Minibinder design against NADH-quinone oxidoreductase subunit C

The target is NADH-quinone oxidoreductase subunit C from Mycolicibacterium vinylchloridicum.

Target sequence: MFGISGSGDTSGYGRLVREVALPGSTPRPYGGYFDELVDRLAEVLGADAFGAAVERIVVFRGQLTLEIRRQHLVSVAQVLRDDEQLRFELCCGVSGVHYPDDAGRELHAFYPLMSITHNRRVQLEVACRD

Starting binder sequence: GKKKFEFIRYLKPGPFKASYKNFLFVNVDPGEEVTIEVKIIIEDEDGKELLKKKEKKKVKKSGIVLFDPVEFESKSNDDGDVIIKKKIEKDN

The two are predicted to dock like this:
Amino acid sequence: MFGISGSGDTSGYGRLVREVALPGSTPRPYGGYFDELVDRLAEVLGADAFGAAVERIVVFRGQLTLEIRRQHLVSVAQVLRDDEQLRFELCCGVSGVHYPDDAGRELHAFYPLMSITHNRRVQLEVACRD
Amino acid sequence: GKKKFEFIRYLKPGPFKASYKNFLFVNVDPGEEVTIEVKIIIEDEDGKELLKKKEKKKVKKSGIVLFDPVEFESKSNDDGDVIIKKKIEKDN
């Protein structure tokens, strides 16, 4: 059923709002070991769990960040730590950034991880309400 | 030996307040001592240094090592993208 009677009666911004892919993720190939890392994480978690856990994948200045939904942070971090091809066993700190204008997601937490075994790095970011 | 690590990320333009809880888990073999140096560097998008903090500690026992927190505030998008770097040097 057309839920909108007449295309012009939406009184908001005049835009039809549907499933809109928001810009965010760096396109493949990520480069370096990053494609392998992300592929392995998705393989171990499984496609459904990976899609539920990982909101966005960003490469910036040669470093990979995975934006993780907060309820999945522990399970993602455990796979990253324990899997033989991943082995991100060292957490090198945590930071919080408060974005007052990011309503409902004001606090961003950031977890730099290191694999000493493989000499690799990945950074996790989680957003949550303050 | 000496080992070095670096993490770099960007913070989108403000306003924001950033607080960095600065710690590491360090493994130290019995009877040994390691020296850890941590630098936190914050730059604007042009590479201008907005903040630099360096701290060095000697560690004789495995565990979490705390460093002074780092706080930084951007009141608007005046700084453009802000880059934070964490550089770690471990020497045992």

All structures and binding effects here are predicted by computation, not measured at the bench.

The first mutant carries Glu6Gln in strand 1 of the binder. On this prediction, the swap would make binding about the same. Glu6 hydrogen-bonds to the target's Gln63 through the backbone, while Gln6 only grazes Gln63 and Arg121. Neither that bond nor the negative charge seems essential, and the starting design remains the baseline.

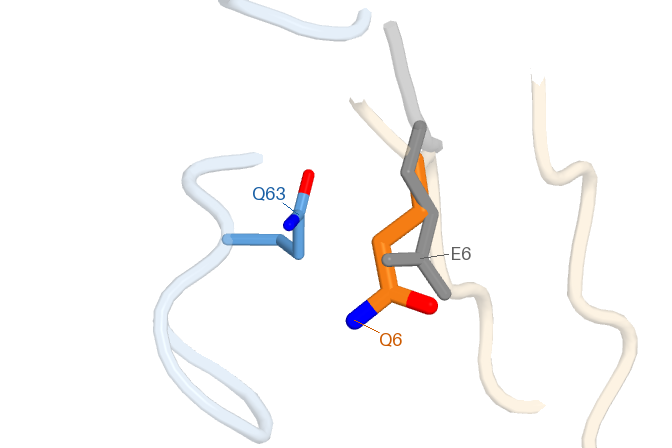
Glu6Gln beside the target's Gln63, with the old side chain in gray, the new one in orange and target residues in blue. Dashes in these pictures mark polar contacts in a single prediction; some don't hold up in repeat predictions, and the text doesn't count them.

Phe5Tyr with Arg9Gln, both in strand 1, leaves the binder's predicted hold on the target tighter. Tyr5 keeps the phenylalanine's contact with the target's Met114 and also reaches Ile116. Gln9, like the arginine, bonds to the target's Ser95 and rests on Phe110, but its neutral amide adds a hydrogen bond to Gln123. The pose shifts, and the binder's Glu45 gains a salt bridge to the target's Arg61. Neither swap can be credited alone, and both enter the baseline.

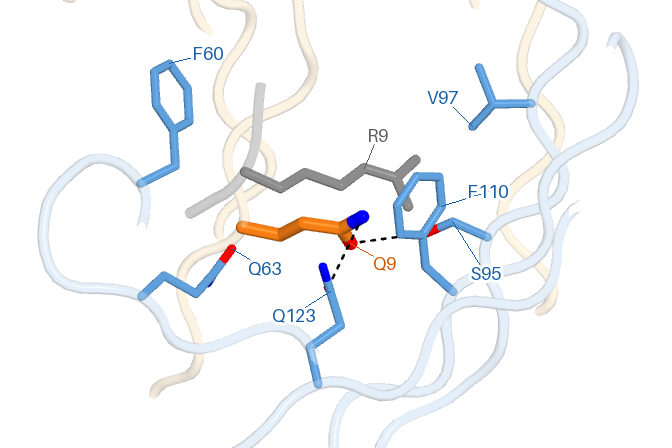
Arg9Gln among the target's Phe60, Gln63, Ser95, Val97, Phe110 and Gln123.

Should Pro15Ser and Phe16Tyr be adopted, the target is expected to be held more weakly. The binder's loop residue 15 makes only glancing contact either way. In strand 2, Phe16 lies against the target's Val97 and Tyr99, whereas Tyr16 keeps only Tyr99. The hydroxyl may suit this hydrophobic spot poorly, or the loop may miss proline's rigidity. Both swaps are dropped.

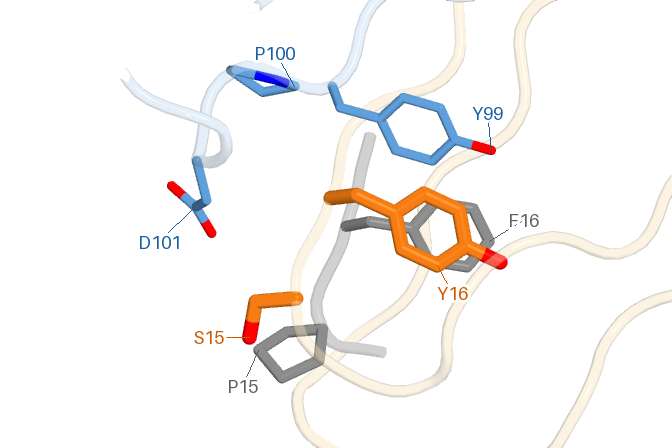
Phe16Tyr and Pro15Ser near the target's Tyr99, Pro100 and Asp101, with the old binder laid onto the new pose.

The next mutant pairs Glu6Thr with Phe16Tyr, which on this prediction would make binding weaker. Thr6 lacks the backbone hydrogen bond that the baseline's Glu6 makes to the target's Arg121, and the pose moves. Tyr16 again loses the target's Val97. That repeated loss points toward phenylalanine as the better fit, though Tyr16 has a partner swap each time. The baseline stands.

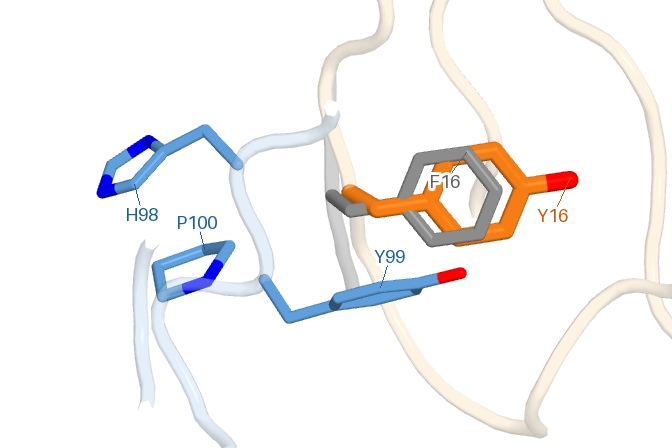
Phe16Tyr near the target's His98, Tyr99 and Pro100, with the old binder laid onto the new pose.

Phe23Met with Leu24Phe, in strand 2, leaves the modelled hold looser than the baseline's. Phe23 covers the target's Cys91, Gly93 and Val94, and Met23 retains just Val94. The larger Phe24 picks up the target's Cys92 and Gly93, but the binder's Tyr5 and Gln9 lose contacts, so the added bulk may disturb how strand 1 sits. Neither swap is kept.

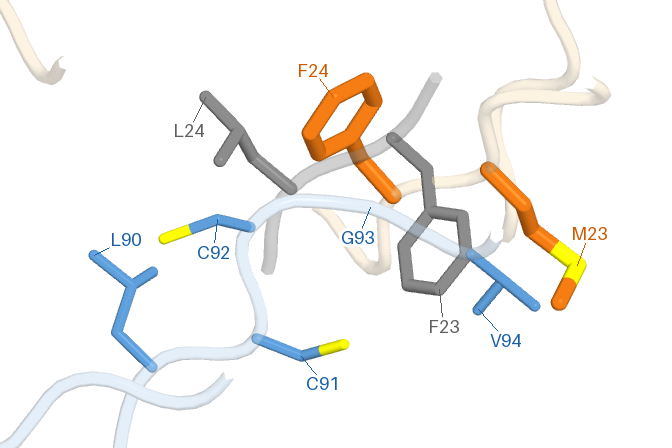
Phe23Met and Leu24Phe along the target's Leu90, Cys91, Cys92, Gly93 and Val94.

Should Gln9Ile and Phe23Ser be adopted, the target is predicted to be held far more weakly. The mutant has no reliable placement on the target, so its contacts cannot be read. Isoleucine cannot make Gln9's side-chain hydrogen bonds to the target's Ser95 and Gln123, and serine strips the hydrophobic bulk from binder position 23. Either could be responsible, and both are dropped.

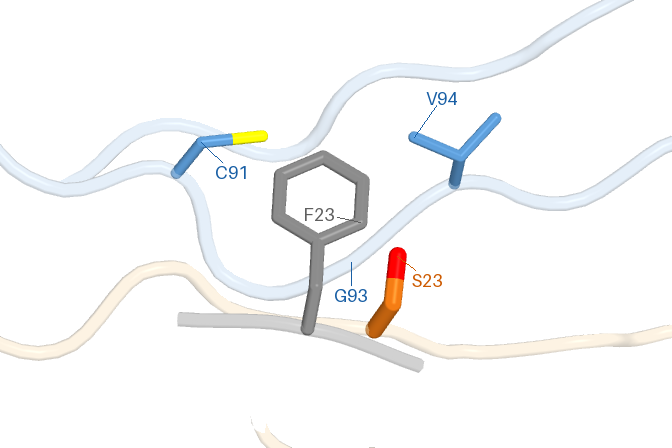
Phe23Ser beside the target's Cys91, Gly93 and Val94.

On this prediction, Lys86His in strand 7 would make binding stronger. Lys86 leans on the target's Cys92 and hydrogen-bonds to its backbone, while His86 makes no persistent contact. However, the binder's Phe23 now pairs backbone to backbone with that cysteine, and the binder's Ile88 settles against it. Removing the long lysine may free Cys92 for strand pairing. His86 joins the baseline.

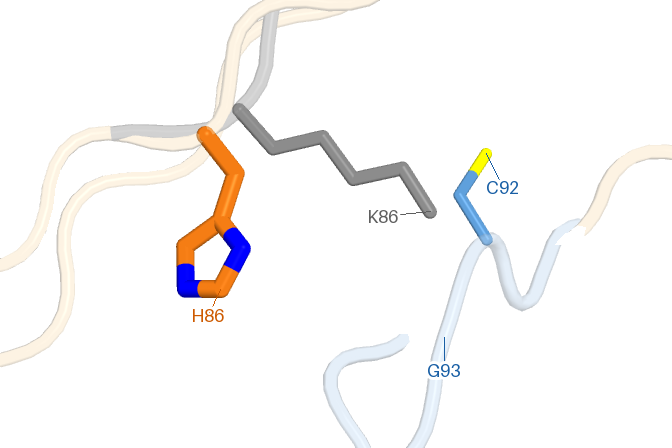
Lys86His near the target's Cys92 and Gly93.

Phe7His with Pro15Met leaves the computed hold far looser. Phe7, in strand 1, sits against the target's Pro112, Arg121 and Gln123, while Pro15 only skims the target's loop around Tyr99. The mutant cannot be placed with confidence. A smaller, polar ring at position 7 is a plausible cause, though the loop swap may contribute. The baseline is unchanged.

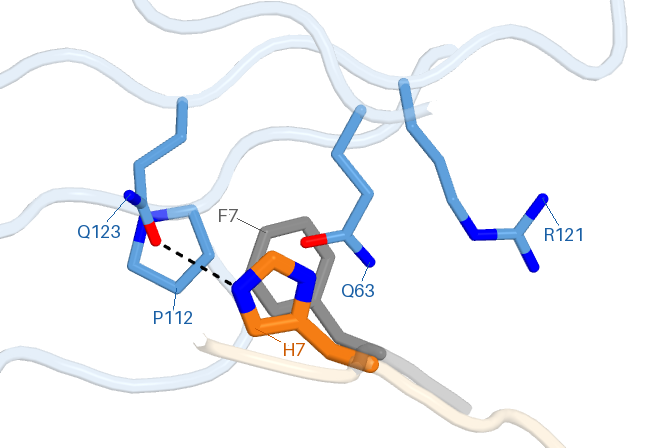
Phe7His among the target's Gln63, Pro112, Arg121 and Gln123.

Should Tyr5Ser be adopted, the target is expected to be held much more weakly. Tyr5 spans the target's Leu90, Met114 and Ile116, whereas serine merely brushes Met114 and Arg121. The binder's Gln9 and Glu45 also lose their bonds to the target's Gln123 and Arg61. As a lone swap, this suggests that the hydrophobic patch needs a large side chain to cover it. Tyr5 stays.

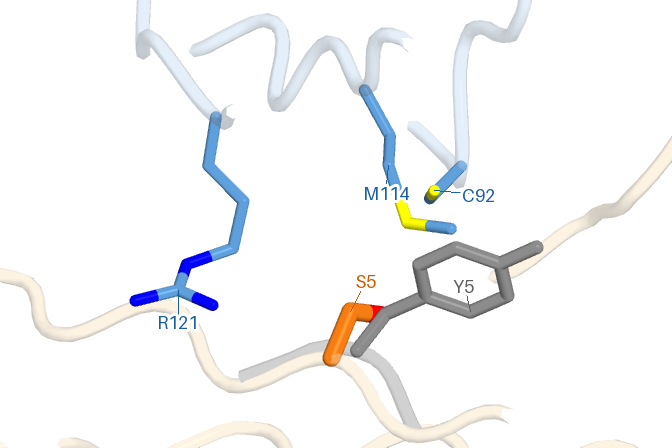
Tyr5Ser near the target's Cys92, Met114 and Arg121, with the old binder laid onto the new pose.

On this prediction, Ser19Val with Phe23Leu, both in strand 2, would make binding far stronger. Val19 keeps the serine's backbone pairing with the target's Gly96, and valine generally favors strands. Leu23 gives up Phe23's broad contact with the target's Cys91 through Val94, only grazing Cys91. Meanwhile, the binder's Asn22 bonds to the backbone of the target's Gly93, and the binder's Phe7 reaches the target's Cys92 and Leu113. The gain may come from a steadier, better-seated strand, but the two swaps cannot be separated. Both are carried forward.

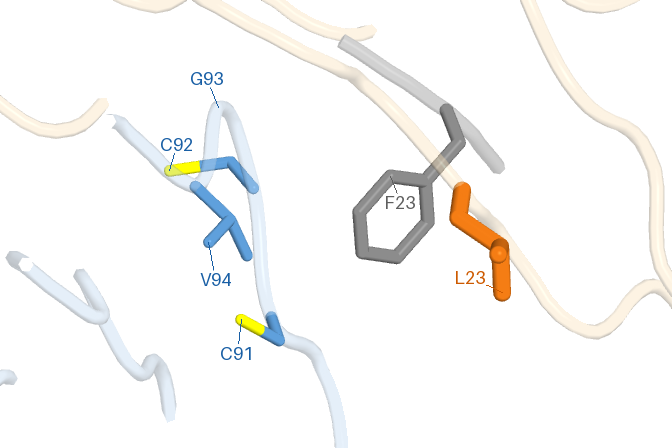
Phe23Leu beside the target's Cys91, Cys92, Gly93 and Val94.

Ile8Thr with Pro13Val leaves the predicted hold far looser. Before and after, binder position 8 in strand 1 hardly meets the target's Gln63, and loop position 13 hardly meets Tyr99, so their own contacts do not explain the drop. The binder's Phe7, Asn22 and His86 each lose a contact, perhaps because its shape changes. Neither swap is kept.

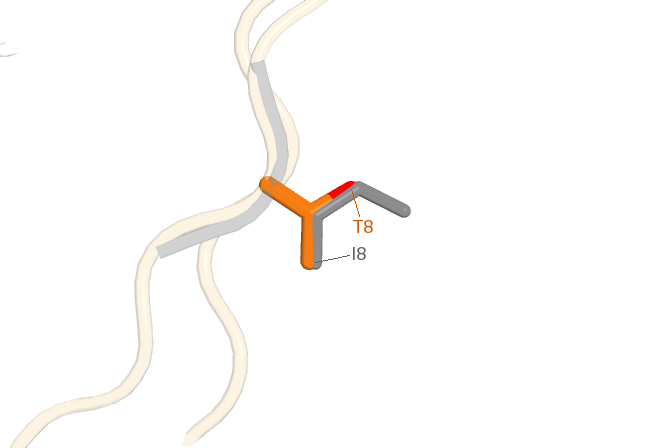
Ile8Thr, with no target residue close enough to be drawn.

Should Lys12Arg and Val19Tyr be adopted, the modelled binder will hold the target more weakly. Arg12, in strand 1, keeps the lysine's backbone bond and packing with the target's Tyr99 and adds a salt bridge to Asp102. Tyr19 still pairs with the target's Gly96. The binder's Asp81 loses contact with the target's Arg61, but otherwise the contacts say little about the decline. The baseline stands.

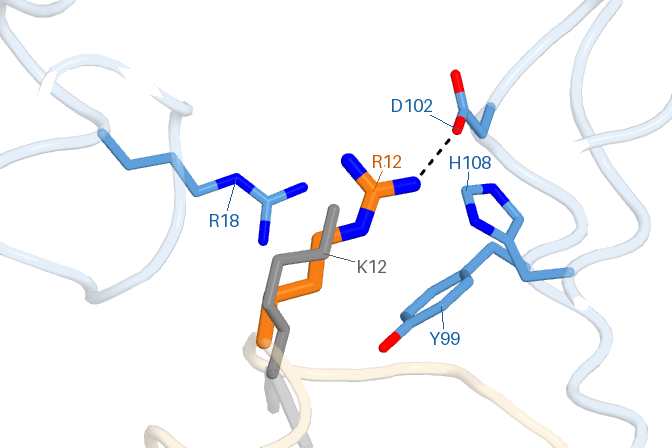
Lys12Arg among the target's Arg18, Tyr99, Asp102 and His108.

On this prediction, Tyr5Met with Lys21Met would make binding much weaker. Met21, in strand 2, preserves the lysine's backbone pairing with the target's Val94. Met5 reaches only the target's Met114, leaving Leu90 and Ile116, and the binder's Phe7 and Gln9 also lose contacts. Together with the serine result, this suggests that position 5 needs a broad ring, although Met21 may share the cost. Both are dropped.

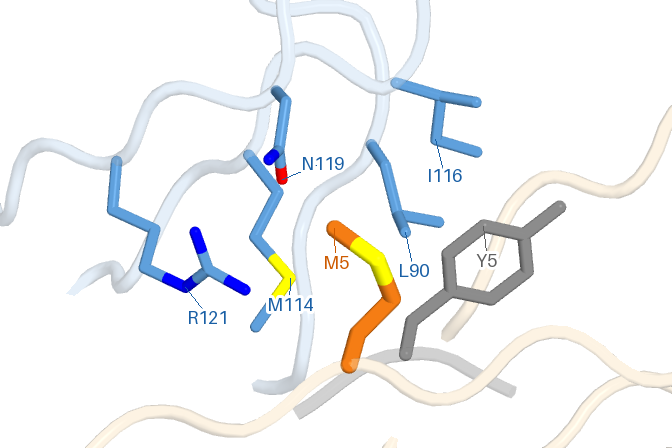
Tyr5Met among the target's Leu90, Met114, Ile116, Asn119 and Arg121.

Phe7Tyr with Asn22His leaves the computed hold far looser than the baseline's. Tyr7 hydrogen-bonds to the target's Gln123 and stays on Pro112 and Arg121, but loses Cys92, Leu113, Met114 and Val122. In strand 2, His22 fails to reproduce Asn22's bond to the backbone of the target's Gly93. The hydroxyl may keep ring 7 from seating fully, though either swap could do the damage. Neither is adopted.

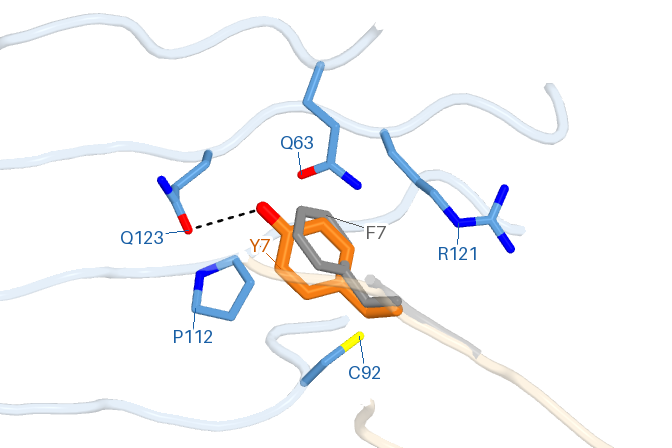
Phe7Tyr among the target's Gln63, Cys92, Pro112, Arg121 and Gln123, with the old binder laid onto the new pose.

Should Val19Tyr be adopted alone, the target is predicted to be held far more weakly. The backbone pairing with the target's Gly96 survives, but the pose shifts: the binder's Tyr5 leaves the target's Leu90 and Ile116, and Glu6 loses its bond to the target's Arg121. A bulky ring here seems to unseat the binder. The milder loss when Arg12 accompanies Tyr19 hints that the arginine partly compensates. Val19 stays.

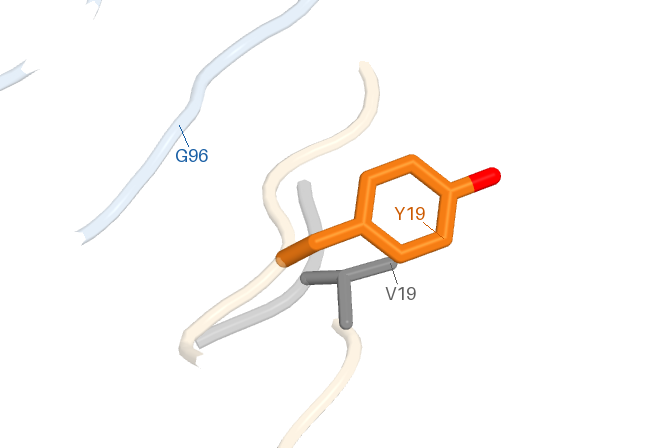
Val19Tyr beside the target's Gly96, with the old binder laid onto the new pose.

On this prediction, Tyr10Phe in strand 1 would make binding far weaker. Both rings lie against the target's Phe60, Arg61 and Gln63, but the backbone hydrogen bond to Gln63 passes from binder position 10 to Ile8. The hydroxyl is the only chemical difference, so it may help position the strand, although the contacts do not show how. Tyr10 is retained.

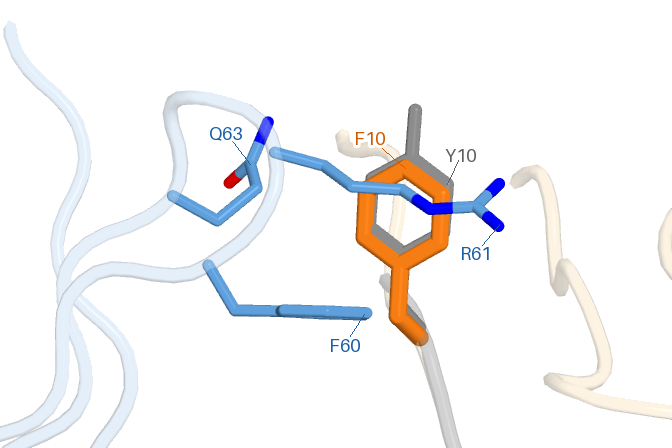
Tyr10Phe against the target's Phe60, Arg61 and Gln63.

Lys12His with Pro15Trp leaves the modelled hold much looser. His12 keeps the lysine's contacts with the target's Tyr99 and adds Leu22, Pro23 and Phe60, while Trp15 gains backbone pairing with the target's His98. Farther away, the binder's Tyr5, Asn22 and Asp81 each lose a contact. The new rings may gain their local contacts at the expense of the overall fit. The baseline is unchanged.

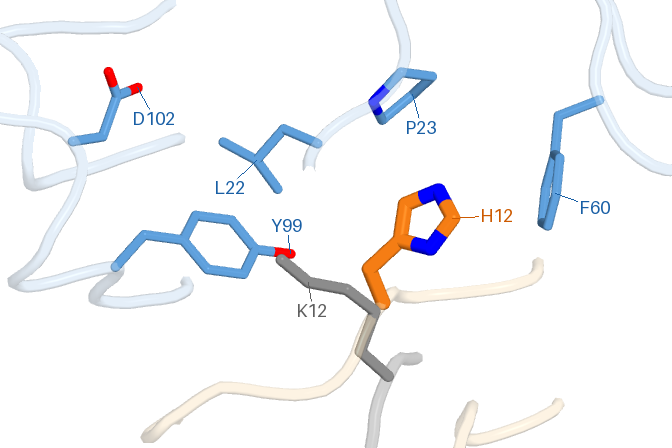
Lys12His among the target's Leu22, Pro23, Phe60, Tyr99 and Asp102.

Should Phe7Leu and Pro15Val be adopted, the target is expected to be held far more weakly. Leu7 retains the target's Pro112, Met114 and Arg121 but not Cys92, Leu113, Val122 or Gln123. Val15, like proline, only skims the target. Leucine is hydrophobic yet apparently too small to fill the site as phenylalanine does, though the loss of proline may also matter. Both swaps are dropped.

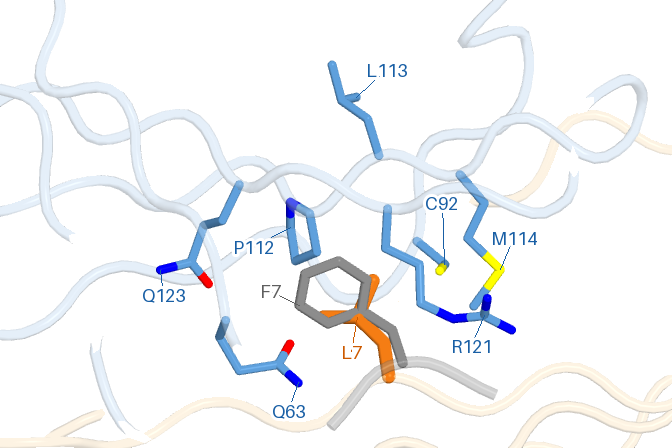
Phe7Leu among the target's Gln63, Cys92, Pro112, Leu113, Met114, Arg121 and Gln123.

On this prediction, Leu24Ile with Asp81Gln would make binding much weaker. Binder position 24 sits at the fringe of the interface with either side chain. Asp81, in a binder loop, touches the target's Phe60 and forms a salt bridge with Arg61, while neutral Gln81 keeps only Phe60. The lost charge pair is a likely contributor, though Ile24 could also disturb strand 2. Neither is kept.

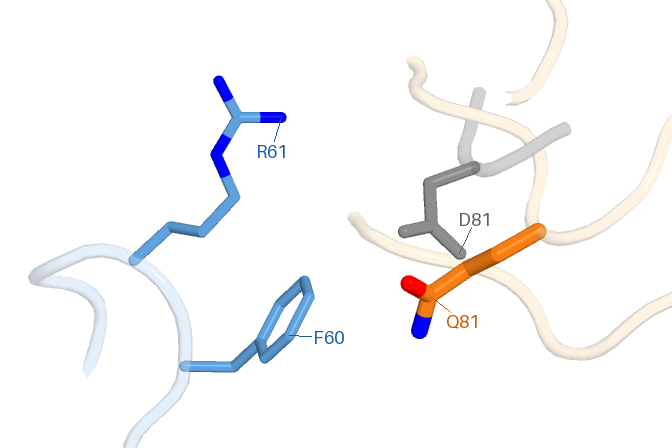
Asp81Gln beside the target's Phe60 and Arg61.

The best design carries Phe5Tyr, Arg9Gln, Ser19Val, Phe23Leu and Lys86His. It is predicted to bind far better than the starting design, with a confidently modelled interface.

Final binder sequence: GKKKYEFIQYLKPGPFKAVYKNLLFVNVDPGEEVTIEVKIIIEDEDGKELLKKKEKKKVKKSGIVLFDPVEFESKSNDDGDVIIKHKIEKDN

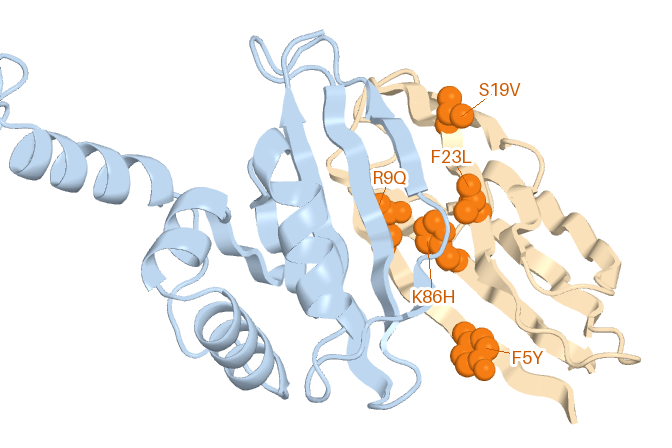
The whole final complex, with the target in pale blue, the binder in pale orange and the side chains that differ from the start as orange spheres.

The predictions favor a binder whose strand 2 pairs with the target's strand through backbone bonds, from binder Lys17, Val19 and Lys21 to target His98, Gly96 and Val94. Along that strand they favor a compact valine at 19, phenylalanine at 16 over the target's Val97 and Tyr99, and asparagine at 22 bonding to the target's Gly93. Leucine suffices at 23, and histidine is preferred to lysine at binder position 86, near the target's Cys92.

On strand 1, they favor tyrosine at 5 across the target's Leu90, Met114 and Ile116, phenylalanine at 7 among Cys92, Pro112, Leu113 and Met114, glutamine at 9 bonding to Gln123, and tyrosine at 10 against Phe60, Arg61 and Gln63. The binder's acidic Glu45 and Asp81 complement the target's Arg61.

The clearest things to avoid, each from a lone swap, are serine at binder position 5, phenylalanine at 10 and tyrosine at 19. Replacing the binder's Phe7, Pro15, Phe16, Asn22 or Asp81 is also disfavored, though that evidence comes from paired swaps. An extra local contact is not enough in these predictions when the rest of the binder slips out of place.